Interviewer: The target is a BACK domain-containing protein from Burkholderiaceae.

Its sequence is: MSLSTTLIAAGVDRTLMRGITSEHLCEIEHRRPRIAASAEFLHSALNATLSPHTRMRCIFESIYLSSCELSEAQNLSLERVAHPSINIVSAAATVLDLTCSDILELRALTEWAASNSPFTPQLKLEDACTLARVVVVNTIRFFAKLRG

The starting minibinder is: PPRDFSPEQLAYLRRRAAMYARFAERNPGAPARLNRLIGRDIYSVAETVAEPEVRRILLDLSEAFLRRA

Modelled complex:
Amino acid sequence: MSLSTTLIAAGVDRTLMRGITSEHLCEIEHRRPRIAASAEFLHSALNATLSPHTRMRCIFESIYLSSCELSEAQNLSLERVAHPSINIVSAAATVLDLTCSDILELRALTEWAASNSPFTPQLKLEDACTLARVVVVNTIRFFAKLRG
Amino acid sequence: PPRDFSPEQLAYLRRRAAMYARFAERNPGAPARLNRLIGRDIYSVAETVAEPEVRRILLDLSEAFLRRA
């Protein structure tokens, strides 16, 4: 599926995509495949045949892949990291205009992912999906603005 | 390191194992990235489980998903 089709399937609505053109999406898909993979994991997280734990891992992976692209664009070193780096996700958060509530949820999800807990976090699955949609779209918007 | 989980926690992990098995049967065309994430996720969980039967079930499932990746 194309990045555009994947985002629609992942529940990204027209309001979130305001100002983002099909040409922005085509270029991002070509030049930044981790953002396309990020959108694919977000879509996979909606599959109710997956366990809730796996759905939550998919949500975190979506956030992490987008955060990696942002970190590289800001020339942060992506040295080997045993866990999704709190620094990588936190650095992404500083450029994505997230609310204080979003930042708290992101931190909780990141700490859960880093813990390798066998149990789901206390964060509701739909809230985590909503957070990931904002992260992916604002990542796309960040790179769309870099082109002018 | 492996931990001893309560009987309720072990029952939850057995339910998760059943969900993984059903997903694999019903989704033969699942994306390679998804299968790899599932396999890694199961492996990570298995490493935390001391109880040998549940640990073995999870390790076998992990291997099955990673082969499909």

Designer: Every structure and effect here is a computer prediction, and nothing is measured in a lab.

Interviewer: What does Y20D do to the binder?

Designer: Y20, on helix 1, grazes target S51 and T54. With aspartate, predicted affinity decreases sharply. No reliable bound structure emerges, so I can only infer that this particular sequence accommodates a small, charged side chain there poorly.

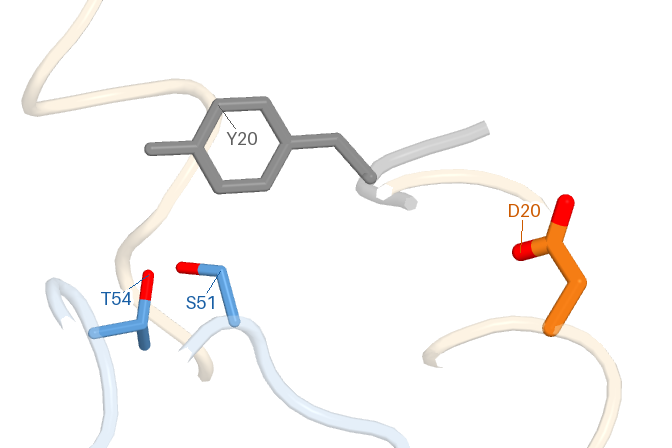
Y20D overlaid on the earlier pose, with the old side chain gray, the new one orange, and target S51 and T54 blue. In every panel, a dashed line is a polar contact in that particular model; the text goes by what most predictions agree on, which may be fewer bonds.

Interviewer: What about R16N, a turn away?

Designer: R16 lies against target H53 and hydrogen-bonds to it and to the P118 backbone. The mutation is expected to reduce affinity greatly, and the binder's placement becomes uncertain. Asparagine is probably too short to reach those partners.

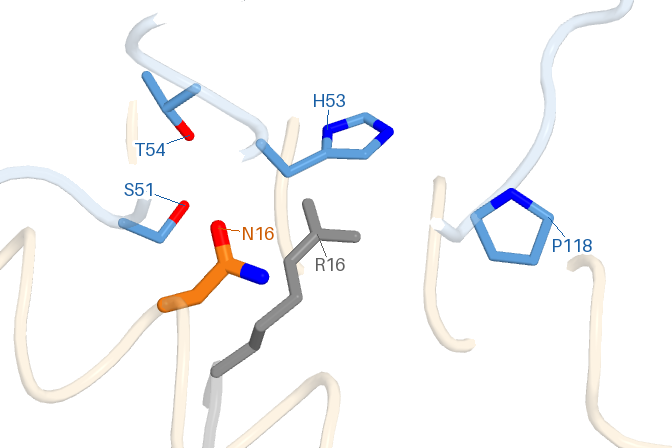
R16N overlaid on the earlier pose, near target S51, H53, T54 and P118.

Interviewer: And F23K?

Designer: F23, also on helix 1, rests on target loop residues T49 and L50. Predicted affinity decreases steeply. There is no dependable complex to inspect, but a charged lysine is likely a poor substitute for a ring covering nonpolar surface.

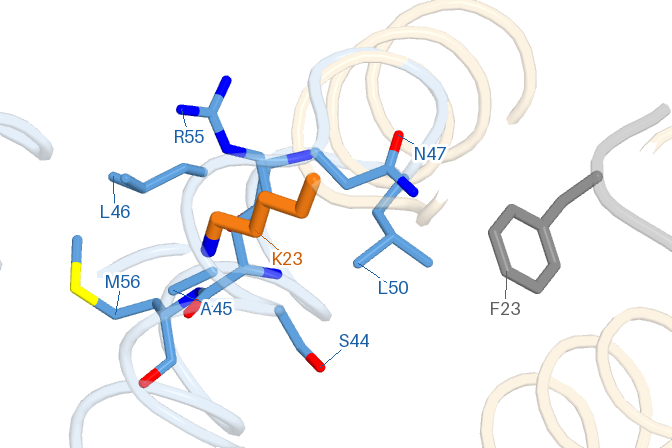
F23K overlaid on the earlier pose, near target N47, L50 and P52.

Interviewer: How does T48Q fare?

Designer: T48, on helix 2, only brushes target P118. Predicted affinity increases greatly, making this the best design so far. Q48 hydrogen-bonds to the backbone of target N116, so its extra length apparently brings a polar group within reach of that loop.

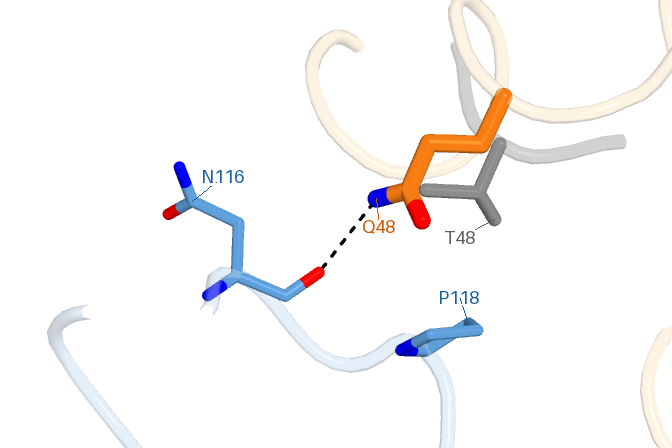
T48Q beside target N116 and P118.

Interviewer: With Q48 kept, what do R16M and L37I do together?

Designer: R16 engages target H53 and P118, while L37 on helix 2 nestles among target F41, R57, C58 and E61. The pair is expected to reduce affinity severely, and the mutant cannot be placed with confidence. Methionine lacks arginine's hydrogen-bond donors, and isoleucine branches closer to the backbone than leucine. Either could be responsible.

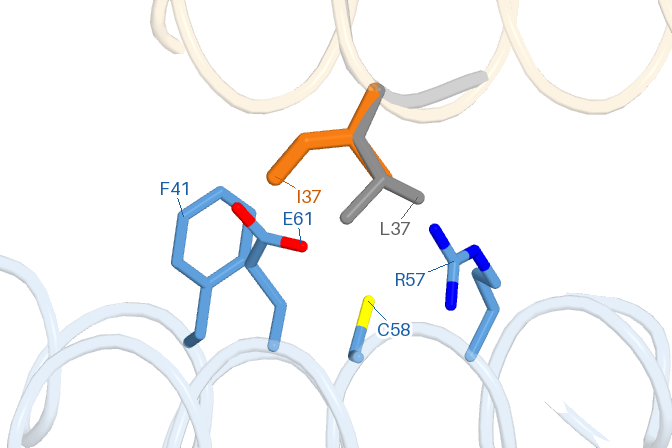
L37I overlaid on the earlier pose, among target F41, R57, C58 and E61.

Interviewer: And R16Q with L37F?

Designer: These replace the same arginine at target H53 and P118 and the same leucine on the target's F41 patch. Predicted affinity increases, and both are carried forward. F37 keeps the leucine's partners, while Q16 only skims target S51, P52 and H53. Binder L13 now meets target F119 and binder S44 hydrogen-bonds to target N116, though binder I38 leaves target T54. The interface may be settling differently, but this mutant alone cannot credit either mutation.

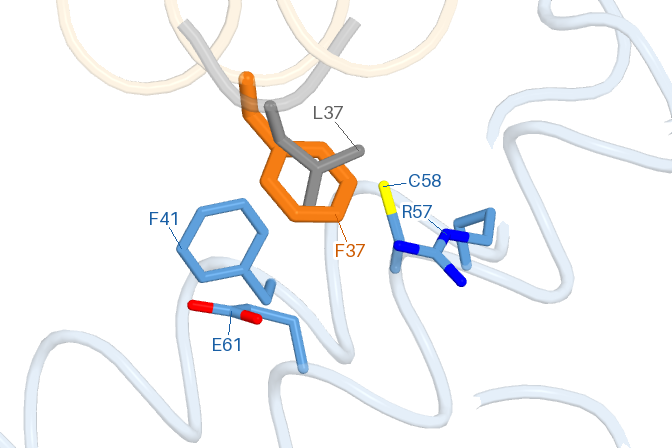
L37F among target F41, R57, C58 and E61.

Interviewer: What happens with Q48R?

Designer: Q48 bonds to the target's N116 backbone and now also leans on P118. Arginine brings a large decrease in predicted affinity. It hydrogen-bonds to the backbones of target S115 and N116, and binder I38 regains target T54, but binder S44 loses its bond to N116. The contacts don't readily explain so large a drop; perhaps the longer, charged group fits this loop badly.

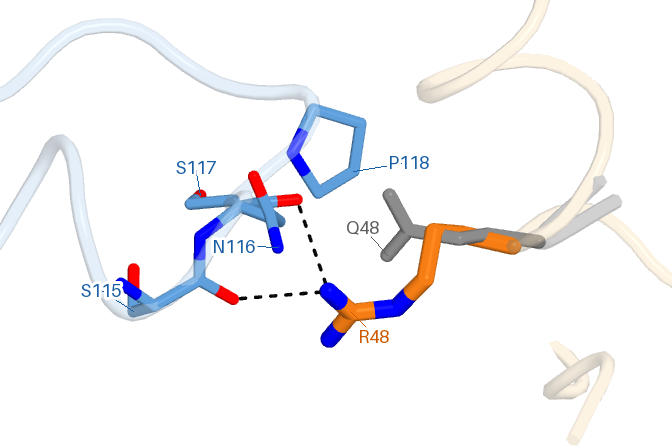
Q48R beside target S115, N116, S117 and P118.

Interviewer: What about L13A?

Designer: L13, on helix 1, presses against target F119. Trimming it is expected to reduce affinity substantially. Alanine makes no lasting contact, and a new hydrogen bond from binder Y20 to target S51 doesn't compensate. The F119 ring probably needs a larger hydrophobic partner to shield it from water.

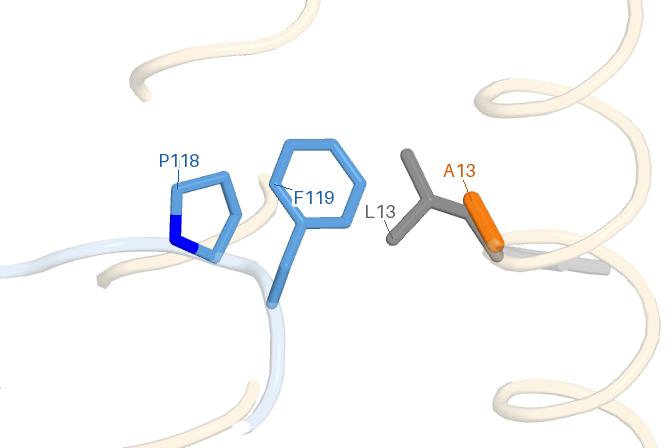
L13A beside target P118 and F119.

Interviewer: How do Y12E and R33G do as a pair?

Designer: Y12 also contacts target F119. R33, on helix 2, lies along target A37 and F41 and forms a salt bridge with E40. Predicted affinity decreases. E12 still touches F119 and binder Q16 gains a bond to the target's P118 backbone, but G33 holds on to nothing. The cost could come from losing the aromatic ring, losing the arginine, or glycine loosening the helix.

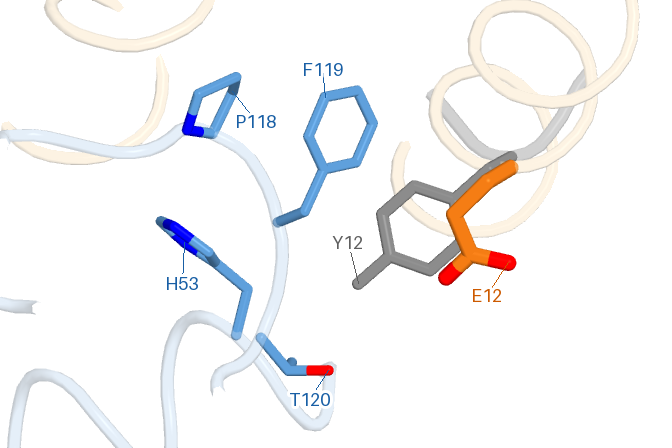
Y12E near target H53, P118, F119 and T120.

Interviewer: And F23V?

Designer: F23 covers target T49 and L50. Valine is expected to reduce affinity. It keeps L50 but no longer reaches T49. Taken with the lysine mutant, that suggests this position needs size as well as hydrophobicity.

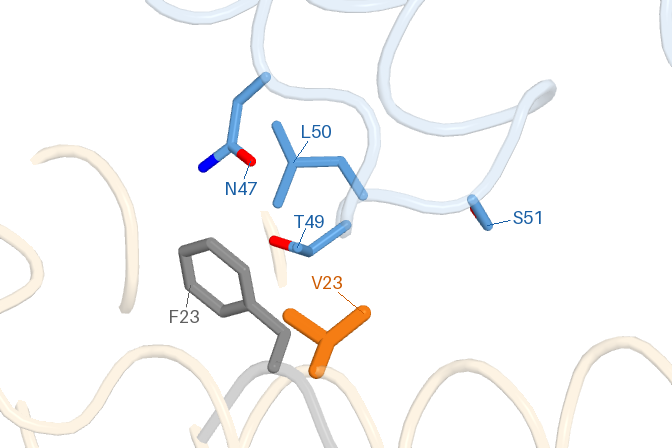
F23V beside target N47, T49, L50 and S51.

Interviewer: What does D41S do?

Designer: Binder D41, on helix 2, hydrogen-bonds to target H53 and T54 and forms a salt bridge with R57. Predicted affinity is about the same with serine, so D41 stays. S41 makes only glancing contact with H53 and R57. The aspartate's bonds may do little more than repay the cost of stripping water from its charge.

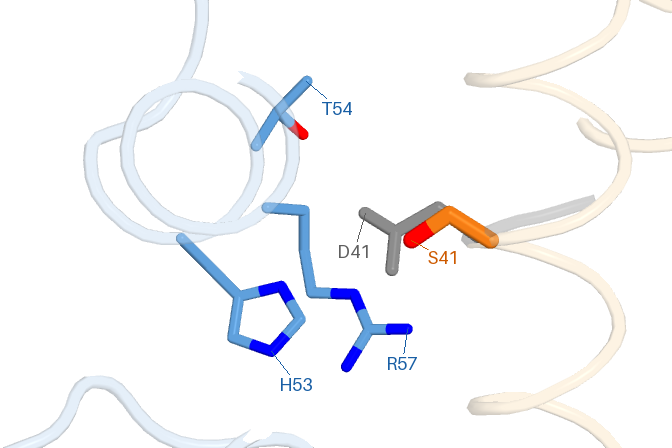
D41S near target H53, T54 and R57.

Interviewer: What if F37L puts the leucine back?

Designer: F37 sits against target F41, R57, C58 and E61. Expected affinity hardly moves, and F37 is retained. Leucine touches the same residues. Binder I38 recovers target T54, while binder L13 and S44 lose their contacts. Either side chain seems adequate, which points to R16Q as the likelier source of the earlier pair's gain.

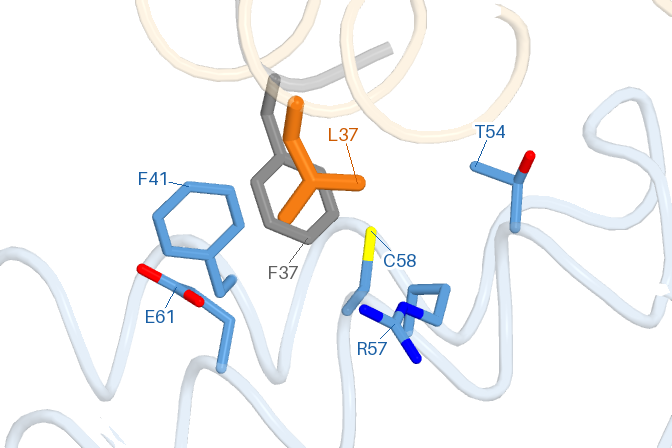
F37L among target F41, T54, R57, C58 and E61.

Interviewer: How about R3W?

Designer: R3 lies in the binder's opening loop, with no persistent target contact. Predicted affinity decreases. Tryptophan finds no steady partner either, and the distant bond between binder S44 and target N116 disappears. The local contacts offer no explanation.

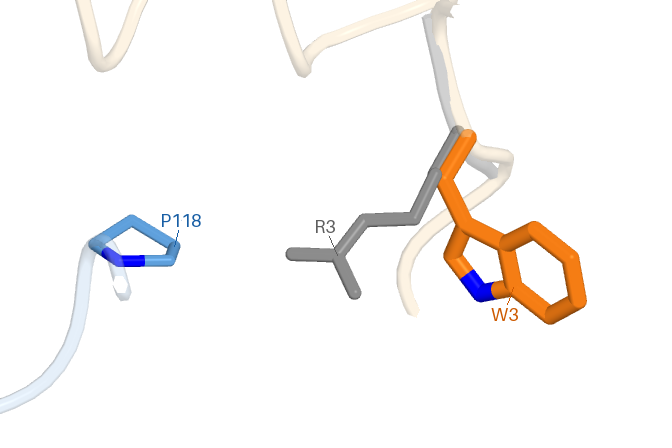
R3W shown with target P118.

Interviewer: And R33G combined with V45L?

Designer: R33 engages target A37, E40 and F41, and V45 on helix 2 rests on target P118. Together they are expected to reduce affinity sharply. G33 loses the arginine's contacts, and L45 touches target H53 as well as P118. Binder L13 comes off target F119, and binder D41 no longer lies against target R57. The bulkier leucine might wedge the surfaces apart, but its effect can't be separated from the glycine's.

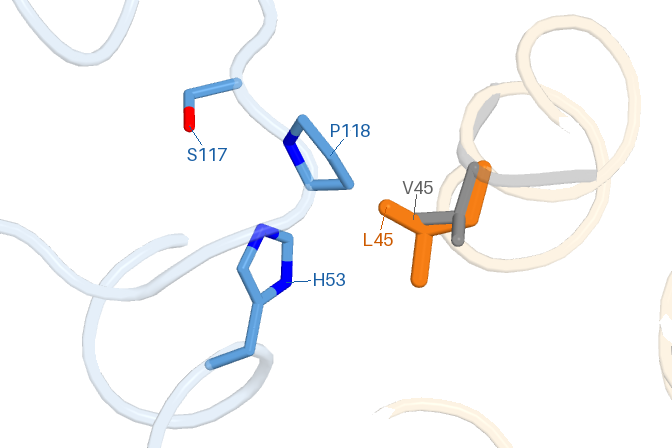
V45L beside target H53, S117 and P118.

Interviewer: What does Y20D do in the best design so far, which carries Q16, F37 and Q48?

Designer: Here Y20 lies on target S51 and hydrogen-bonds to T54. The mutation is expected to enhance affinity greatly, and it is kept. D20 hydrogen-bonds to the backbone and side chain of S51 and to T54. Binder F23 gains target N47 and binder I38 regains T54, while binder D41 loses its bond to target H53.

S51 sits just before a target helix, where exposed backbone NH groups and nearby hydroxyls suit a carboxylate. Since the same mutation sharply lowers predicted affinity in the starting design, context evidently matters. Perhaps binder R16 competes for the aspartate or obstructs it, but the two backgrounds also differ at positions 37 and 48.

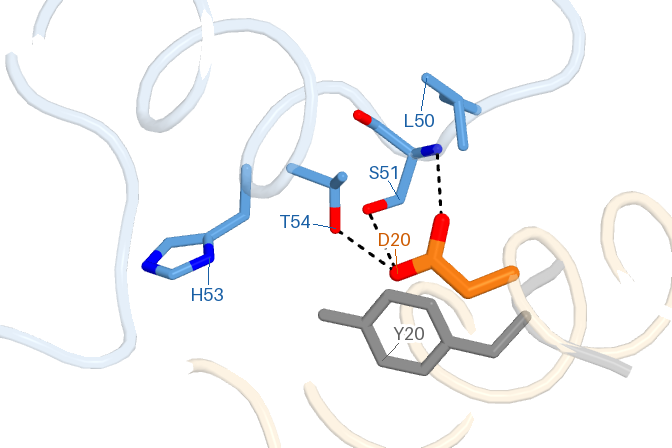
Y20D beside target L50, S51, H53 and T54.

Interviewer: What about R33P?

Designer: R33 still lies along target A37 and F41 and pairs with E40. Predicted affinity is essentially unchanged, and arginine stays. Proline merely grazes F41, so the salt bridge looks dispensable in this design. The position is near the start of helix 2, which may be why proline is tolerated.

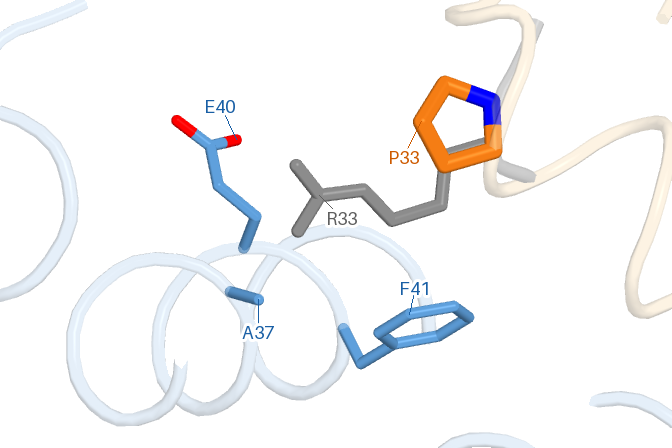
R33P near target A37, E40 and F41.

Interviewer: And Q16N?

Designer: Q16 now touches target S51 and hydrogen-bonds to it. No real change in affinity is expected, so glutamine remains. N16 keeps the contact without the bond, and binder M19 picks up target L50. Asparagine is costly in the starting design, so position 16 may matter less once D20 anchors this region.

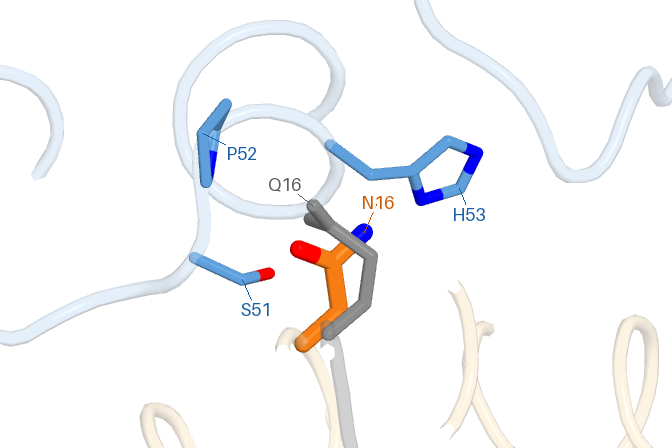
Q16N beside target S51, P52 and H53.

Interviewer: How does L34S fare?

Designer: L34, on helix 2, sits against target S44. Predicted affinity decreases greatly, leaving no trustworthy bound arrangement. A small polar serine probably removes nonpolar bulk that supports the interface, the binder's own fold, or both.

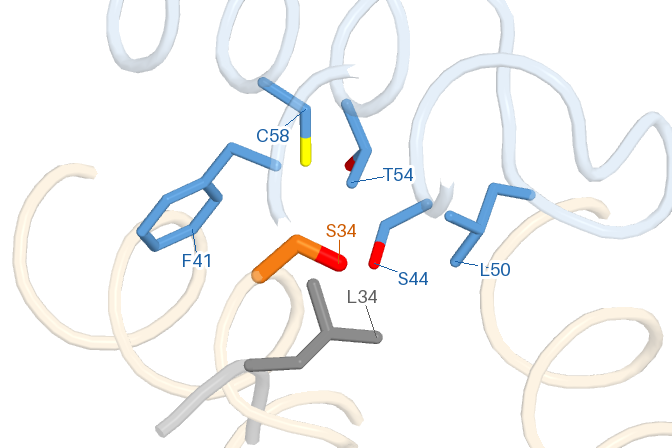
L34S overlaid on the earlier pose, near target F41, S44, L50, T54 and C58.

Interviewer: Which design is best overall?

Designer: The one carrying R16Q, Y20D, L37F and T48Q. Its predicted affinity is far above the starting design's, and its interface is modelled with confidence.

Its sequence is: PPRDFSPEQLAYLRRQAAMDARFAERNPGAPARLNRFIGRDIYSVAEQVAEPEVRRILLDLSEAFLRRA

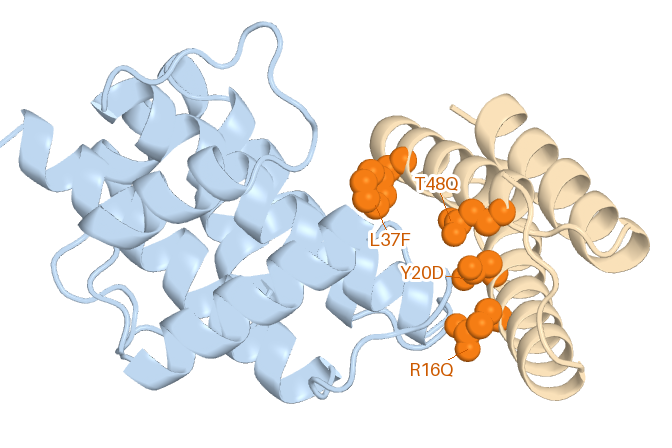
The whole final complex, with the target pale blue, the binder pale orange, and side chains that differ from the start as orange spheres.

Interviewer: So what does this target want from a binder?

Designer: The predictions favor polar side chains sized to meet the target's backbone: glutamine at binder position 48 for target N116, and aspartate at 20 for target S51 and T54. The aspartate's benefit appears only with the other retained mutations present, and beside it either glutamine or asparagine serves at 16.

They also favor sizeable hydrophobic side chains: leucine at 13 on target F119, phenylalanine at 23 over target T49 and L50, leucine at 34 against target S44, and leucine or phenylalanine at 37 on the patch around target F41. The salt bridges from binder R33 and D41 each appear optional.

They disfavor shrinking binder positions 13, 23 or 34, lysine at 23, arginine at 48 and tryptophan at 3. Glycine at 33 is disfavored when paired with either glutamate at 12 or leucine at 45, as is methionine at 16 with isoleucine at 37, though none of those mutations is assessed alone.